User: The target is a bacterial dinitrogenase iron-molybdenum cofactor biosynthesis domain-containing protein: MEIVSGERGKEYLLAAFATDDGKNLADDHFGMAKYFYVYRFLEGREELVDKRKNARYAGDESMPHGDPKKARATASAIEGVDVIAARRFGPNIKRLENKFVCVVTRVSTIAEAVELIRNNIGKIKNIKSEGKGAKCLVLKPD

The starting design is a 66-residue minibinder: GRVTVLDGDVAAAVERIIDEASREPEFKNLSAFLVTFRFDPDGDTVTITYTARPQLSPEEERRRAQ

Folding the sequences together gives this model.
């Protein structure tokens, strides 16, 4: 881990957490969250590496919900992540699960959700390495 | 467990599965379980499968054994 070659730099996972306030997981569907906080998981460590605004709220917020342009804007805001995490997923789950590992958890805070993902990182890596099939992993505290 | 629902009902079905699993004897003590979707190419229905086994899938088990 001391010297990073291009090959070794791919052993991390990026996870986006849906939030409206930067501390709690959003109460609404993943796609309706105001922000996505991105954590990098590498060798048992986690680090907040990005705070992204949901692009669906760019410009005029009066635009209709469910608009395909809004769904594409949400997807662009989380481009490049491996995992998306939320308390629930809405009707767009069909478009999301073929690109991302989807994690559902009912814990209240991002900190709790981060811990759950860290403790289950092996399962998440296995789901990602399969690369096929629409899947959602449900996590909860022991 | 296994359910088939209309495409528009998938999100609601997942919510029900999580709530029911929290009370089912085989699931309530699990810290992790997998929900798998099979979307009908024609878009009418989705079959949702969820299992109580903590290991993810036989395919993943087989891959790790290699």
């Amino acid at each position: 881990m001391e010297i990073v070659s291009g090959e070794r730099g791919k052993e991390y996972l990026l996870a986006a957490f849906a939030t409206d306030d930067g501390k709690n997981l959003a109460d609404d569907h993943f796609g309706m969250a105001k922000y996505f906080y991105v954590y990098r998981f590498l060798e048992g460590r986690e680090e907040l590496v990005d705070k992204r605004k949901n692009a669906r709220y760019a410009g005029d917020e009066s635009m209709p919900h469910g608009d395909p342009k809004k769904a594409r804007a949400t997807a662009s805001a989380i481009e490049g992540v491996d995992v998306i995490a939320a308390r629930r997923f809405g009707p767009n789950i069909k478009r999301l699960e073929n690109k991302f590992v989807c994690v559902v958890t009912r814990v209240s805070t991002i900190a709790e959700a981060v811990e759950l993902i860290r403790n289950n990182i092996g399962k998440i890596k296995n789901i990602k390495s399969e690369g096929k099939g629409a899947k959602c992993l449900v996590l909860k505290p022991d | 467990g296994r359910v088939t629902v209309l495409d528009g009902d998938v999100a609601a079905a997942v919510e029900r599965i999580i709530d029911e699993a929290s009370r089912e004897p085989e699931f309530k003590n699990l810290s992790a379980f997998l929900v798998t979707f099979r979307f009908d190419p024609d878009g009418d229905t989705v079959t949702i499968t969820y299992t109580a086994r903590p290991q993810l899938s036989p395919e993943e088990e087989r891959r790790r054994a290699q």

How does it sit on the target?

Expert: Every structure and binding outcome here comes from computation, not experiment. The binder's second strand pairs with a target strand, with F33, V35 and F37 hydrogen-bonding through their backbones to the target's V138, C136 and A134. The binder's S31, in the preceding loop, extends the pairing to target K140, and its F39 rests against target K94, E97 and A134. Its first helix lies alongside, forming salt bridges from D7 to target K94 and from E15 to target R88 and R106.

User: Could L to M at position 56 weaken the interaction?

Expert: That is unlikely, as predicted binding stays similar. Neither L nor M makes lasting contact with the target from this binder loop, so the swap has little to act on. The start remains the working design.

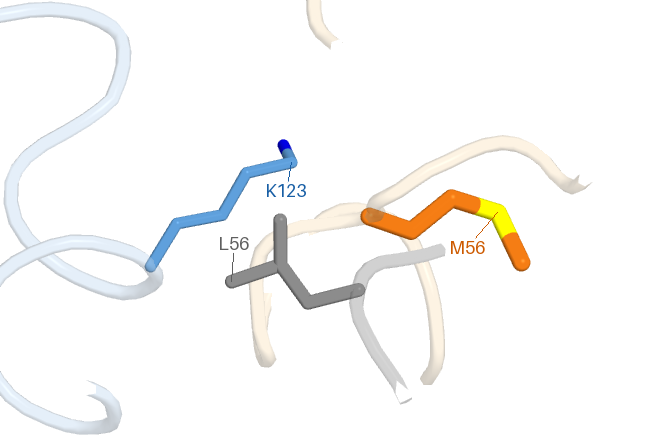
L to M at position 56 near target K123, with the old binder laid onto the new pose, the old side chain gray, the new one orange and target residues blue. Throughout, dashed lines are the polar contacts of just the one model drawn; the text follows the consensus of the predictions, so the two can differ.

User: Is a design with S to Y at position 22 and E to D at position 60 predicted to bind better?

Expert: No, it is predicted to be worse. Neither original residue holds the target. Y22, on the first helix, now leans on target R106 and K140, and the binder's A21 gains a backbone hydrogen bond to K140, while D60 in the second helix stays out of contact. These added contacts don't explain the loss, and both mutations are dropped.

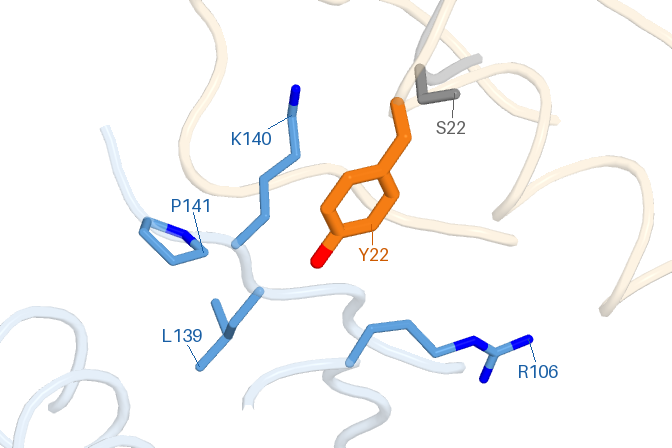
S to Y at position 22, with target R106, L139, K140 and P141.

User: What is the net effect of T to E at position 36 with S to T at position 57?

Expert: A net gain in predicted binding. On the pairing strand, T36 only grazes target A134 and K135, whereas the longer E36 lies against K135, whose positive charge plausibly suits it. T57, in a loop, brushes target K123, which S57 does not. The binder's R53 also gains a salt bridge to target E130, though its E15 loses the one to R88. Neither mutation can take sole credit, and both enter the working design.

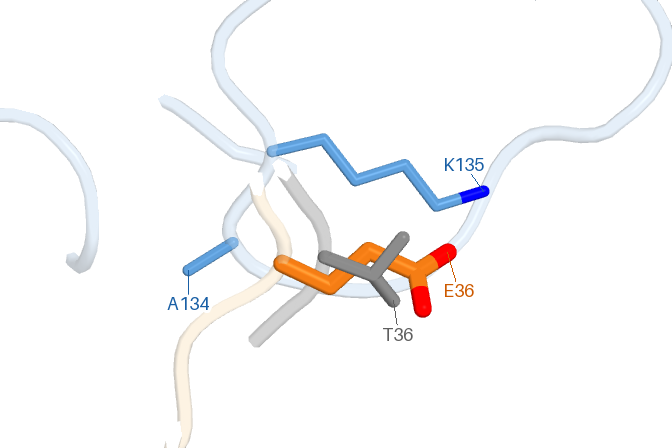
T to E at position 36, with target A134 and K135.

User: How does binding shift, if at all, with V to R at position 35 and E to D at position 36?

Expert: The prediction shifts sharply downward, and the binder has no reliable placement. In the working design, V35 pairs with target C136 and E36 lies against K135. A long, charged R may fit poorly in the middle of the pairing, and D is shorter than E and less suited to strands. Either could be responsible, and neither is kept.

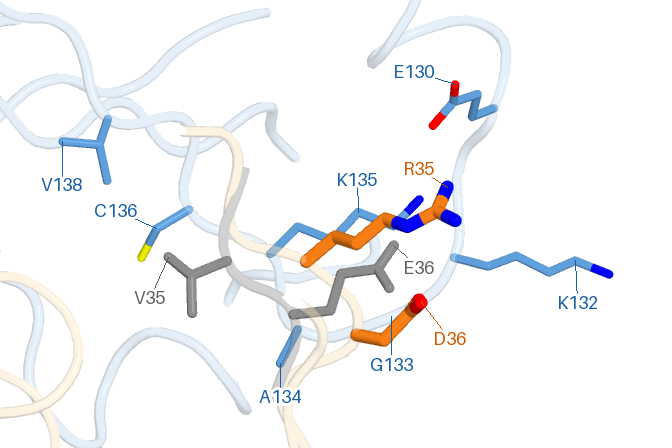
V to R at position 35 and E to D at position 36, laid onto the earlier design's pose, with target A134, K135, C136 and V138.

User: Could K to Y at position 28 with E to A at position 36 weaken the interaction?

Expert: Yes, it is predicted to weaken it greatly. The binder's loop residue K28 has a backbone hydrogen bond to target K140, which Y28 only skims. A36 is too short to lie along target K135 as E36 does. Both losses may matter, so the working design keeps K28 and E36.

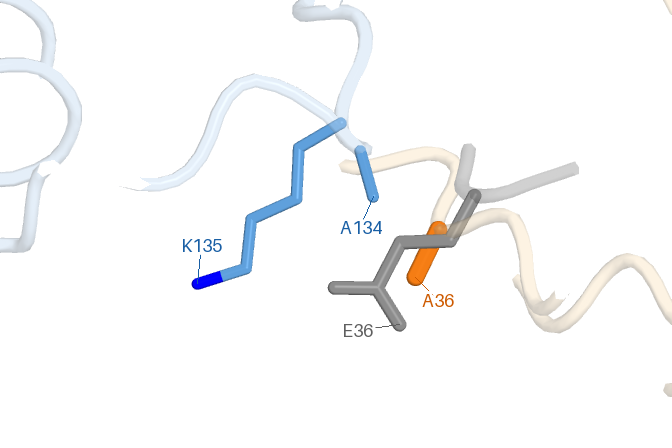
E to A at position 36, with target A134 and K135.

User: Is the design with S to E at position 22 predicted to be the better binder?

Expert: No, it is predicted to be comparable. S22 hardly reaches target V138 and K140, while E22 meets V138 and forms a salt bridge with R106. An exposed charge pair may gain little over contact with water. S22 stays.

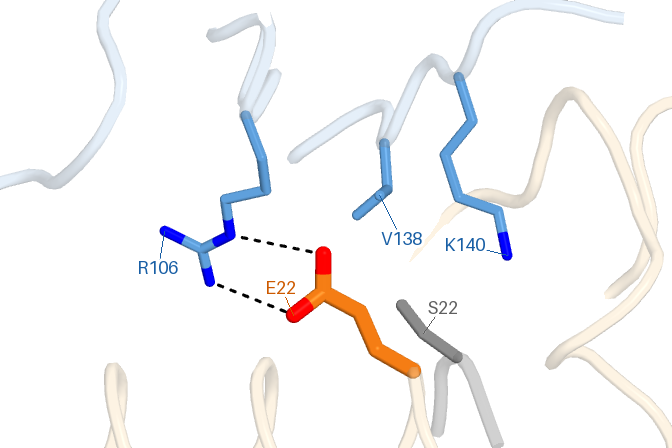
S to E at position 22, with target R106, V138 and K140.

User: What is the net effect of F to V at position 39?

Expert: Essentially none is predicted. F39, on the binder's second strand, sits against target I93, K94 and A134, and the smaller V only brushes I93 and K94. The ring appears replaceable here, but with no gain, the working design keeps F39.

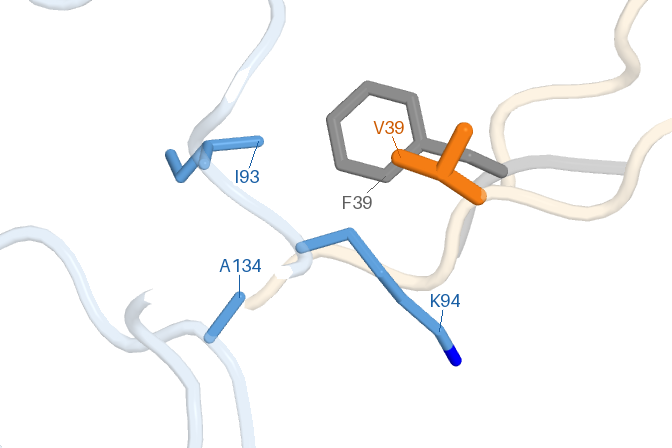
F to V at position 39, with target I93, K94 and A134.

User: And how does binding shift with F to L at position 39?

Expert: It shifts downward in the prediction. L keeps none of the ring's contacts with target I93, K94 and A134. Size alone can't be the reason, since the smaller V is tolerated. Perhaps V's branching next to the backbone suits the strand better. F39 stays.

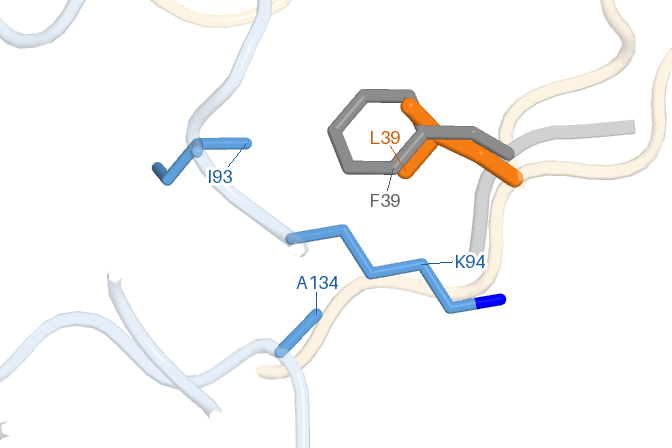
F to L at position 39, with target I93, K94 and A134.

User: Could F to D at position 33 weaken the interaction?

Expert: Yes, the predicted weakening is severe, and no dependable complex emerges. The binder's F33 both pairs with the backbone of target V138 and covers its side chain. D probably brings an unwelcome charge to that nonpolar spot and makes the strand less stable. It is not kept.

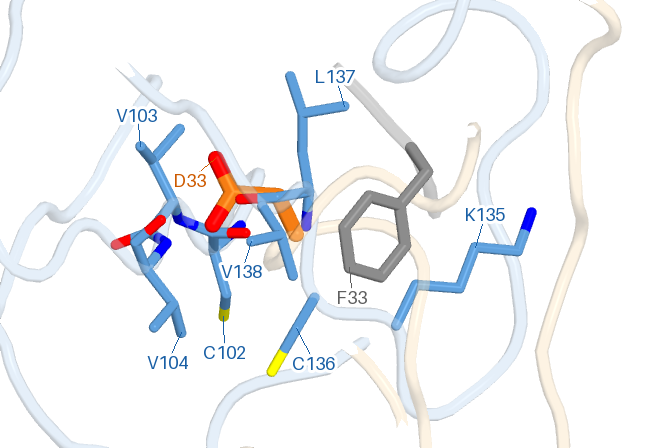
F to D at position 33, laid onto the earlier design's pose, with target V104, C136, L137 and V138.

User: Is the design with E to I at position 36 predicted to bind better?

Expert: Yes, it is predicted to be better. E36 lies against target K135, and I36 contacts both K135 and G133. The binder's L34 also picks up target C136, although a few contacts elsewhere fade. A negative charge is therefore unnecessary here. I favors strands and probably covers the hydrocarbon stem of K135 well. I36 joins the working design.

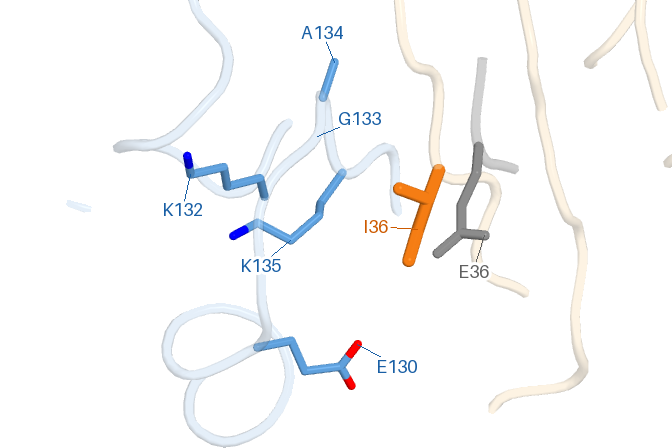
E to I at position 36, with target G133, A134 and K135.

User: What is the net effect of R to E at position 38?

Expert: A large net loss in predicted binding. R38, on the pairing strand, rests against target K132, and E38 loses that contact despite having the complementary charge. The binder's first helix also rearranges its contacts, letting go of target P91 and I93 while gaining others at R88, R106 and V138. The reach of R may matter more than charge matching with K132. R38 stays.

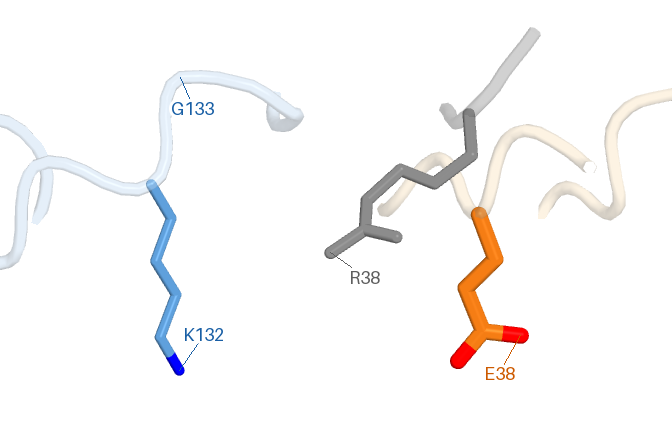
R to E at position 38, with target K132 and G133.

User: How does binding shift, if at all, with K to P at position 28?

Expert: Predicted binding shifts downward. The backbone hydrogen bond from the binder's K28 to target K140 gives way to a glancing contact. P restricts the backbone and may bend the loop unfavorably. The same bond is lost in the design with Y28, which suggests it is useful. K28 stays.

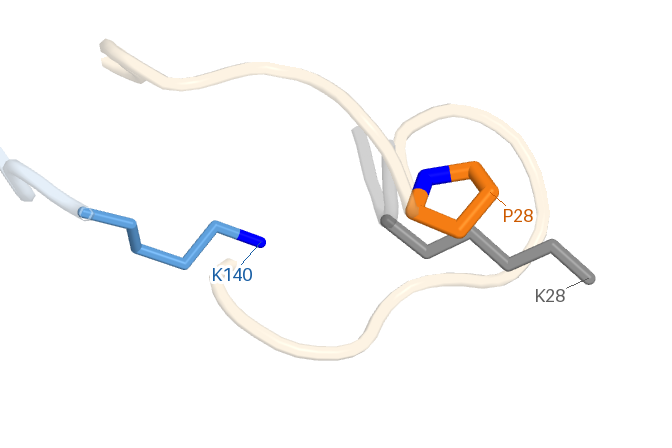
K to P at position 28, with target K140.

User: Could F to I at position 27 weaken the interaction?

Expert: That is unlikely, as it is predicted to strengthen it. F27, in the same binder loop, only grazes target K140, and I27 makes no lasting target contact. The binder's S31 now settles against K140, but its D19 loses a salt bridge to target R106 and its L34 leaves L137. The contacts don't clearly explain the gain, which may come from the loop's shape. I27 enters the working design.

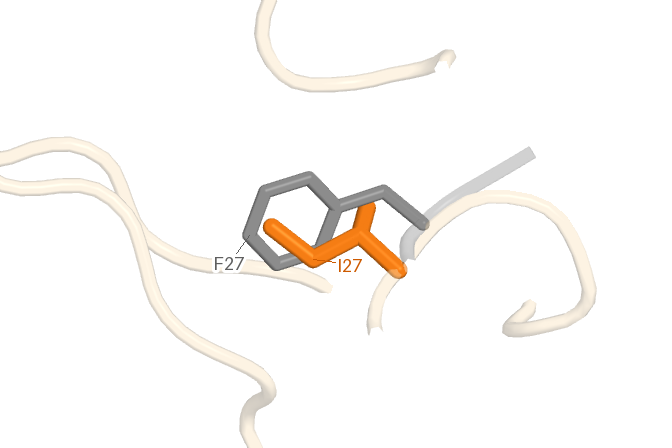
F to I at position 27, with no target residue close enough to be drawn.

User: Is a design with L to F at position 30 and F to L at position 37 predicted to bind better?

Expert: No, it is predicted to be far worse. Loop position 30 only skims target K140 with either residue. On the strand, L37 keeps the backbone bond to target A134 but touches I93 in place of C136. The binder's V10 and V14 also lose target K94 and I93. The ring of F37 may help seat that helix, though F30 could share the blame. Neither mutation is kept.

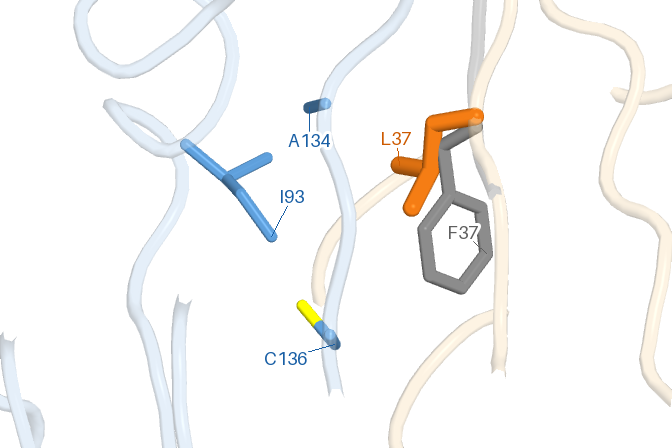
F to L at position 37, with target I93, A134 and C136.

User: What is the net effect of A to V at position 11 with S to K at position 31?

Expert: A large net loss is predicted. On the first helix, V11 touches target G90 and P91 just as A11 does, but the binder's V10 and V14 lose K94 and I93, so the extra bulk may nudge the helix away. K31 keeps the backbone pairing with target K140 and the contact with D142, but no longer nestles against K140. The salt bridge from binder R53 to target E130 also goes. The two effects can't be separated, and both mutations are dropped.

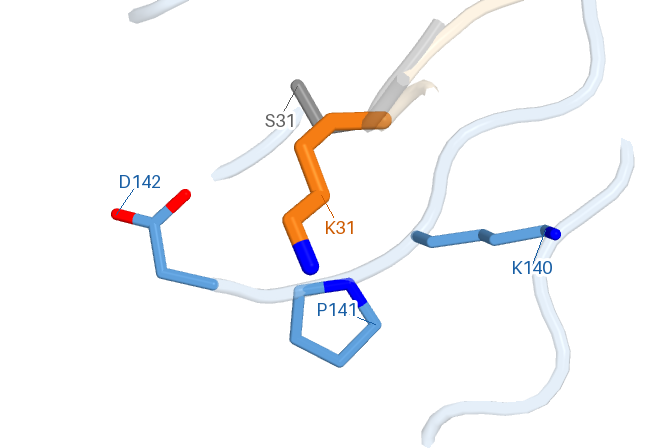
S to K at position 31, with target K140, P141 and D142.

User: How does binding shift with S to E at position 31 and F to W at position 39?

Expert: It drops steeply in the prediction, leaving no trustworthy bound arrangement. In the working design, S31 fits against target K140 and D142, and F39 against I93, K94 and E97. E31 may be repelled by D142, and W39 may be too bulky. Either could be at fault, and neither is kept.

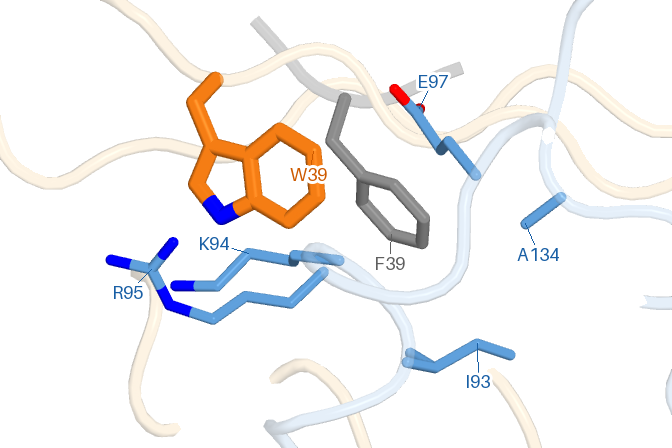
F to W at position 39, laid onto the earlier design's pose, with target I93, K94, E97 and A134.

User: Which design is best overall, and what does this target want from a binder?

Expert: The best carries F to I at position 27, T to I at position 36 and S to T at position 57. It is predicted to bind far better than the start, with a confidently modelled interface: GRVTVLDGDVAAAVERIIDEASREPEIKNLSAFLVIFRFDPDGDTVTITYTARPQLTPEEERRRAQ

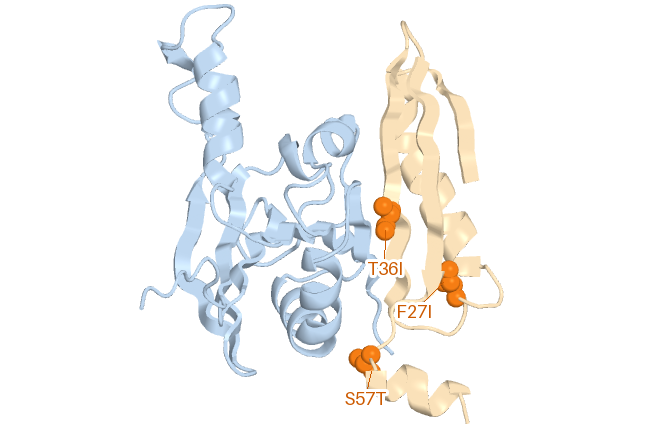
The whole final complex, with the target pale blue, the binder pale orange and the side chains that differ from the start as orange spheres.

The predictions favor a binder that pairs with the target from A134 to K140, through binder positions 31, 33, 35 and 37. They favor nonpolar side chains along that strand: F33 over target V138, L34 against I127 and K135, I36 along K135, and F37 beside C136. Position 38 prefers R to E, and position 39 accepts F or V. The preceding loop does best with I27 and K28.

Around this strand, the binder's V10, A11 and V14 meet the target's G90 to K94. Salt bridges join binder D7, E15, R53 and E60 to target K94, R106, E130 and K123, respectively, though adding one from position 22 brings no predicted gain.

The predictions argue against D33, E38, P28 and L39 in the binder. More tentatively, because these mutations appear only in pairs, they disfavor a charge at 35, A or D at 36, L at 37, and larger residues at 11, 31 and 39.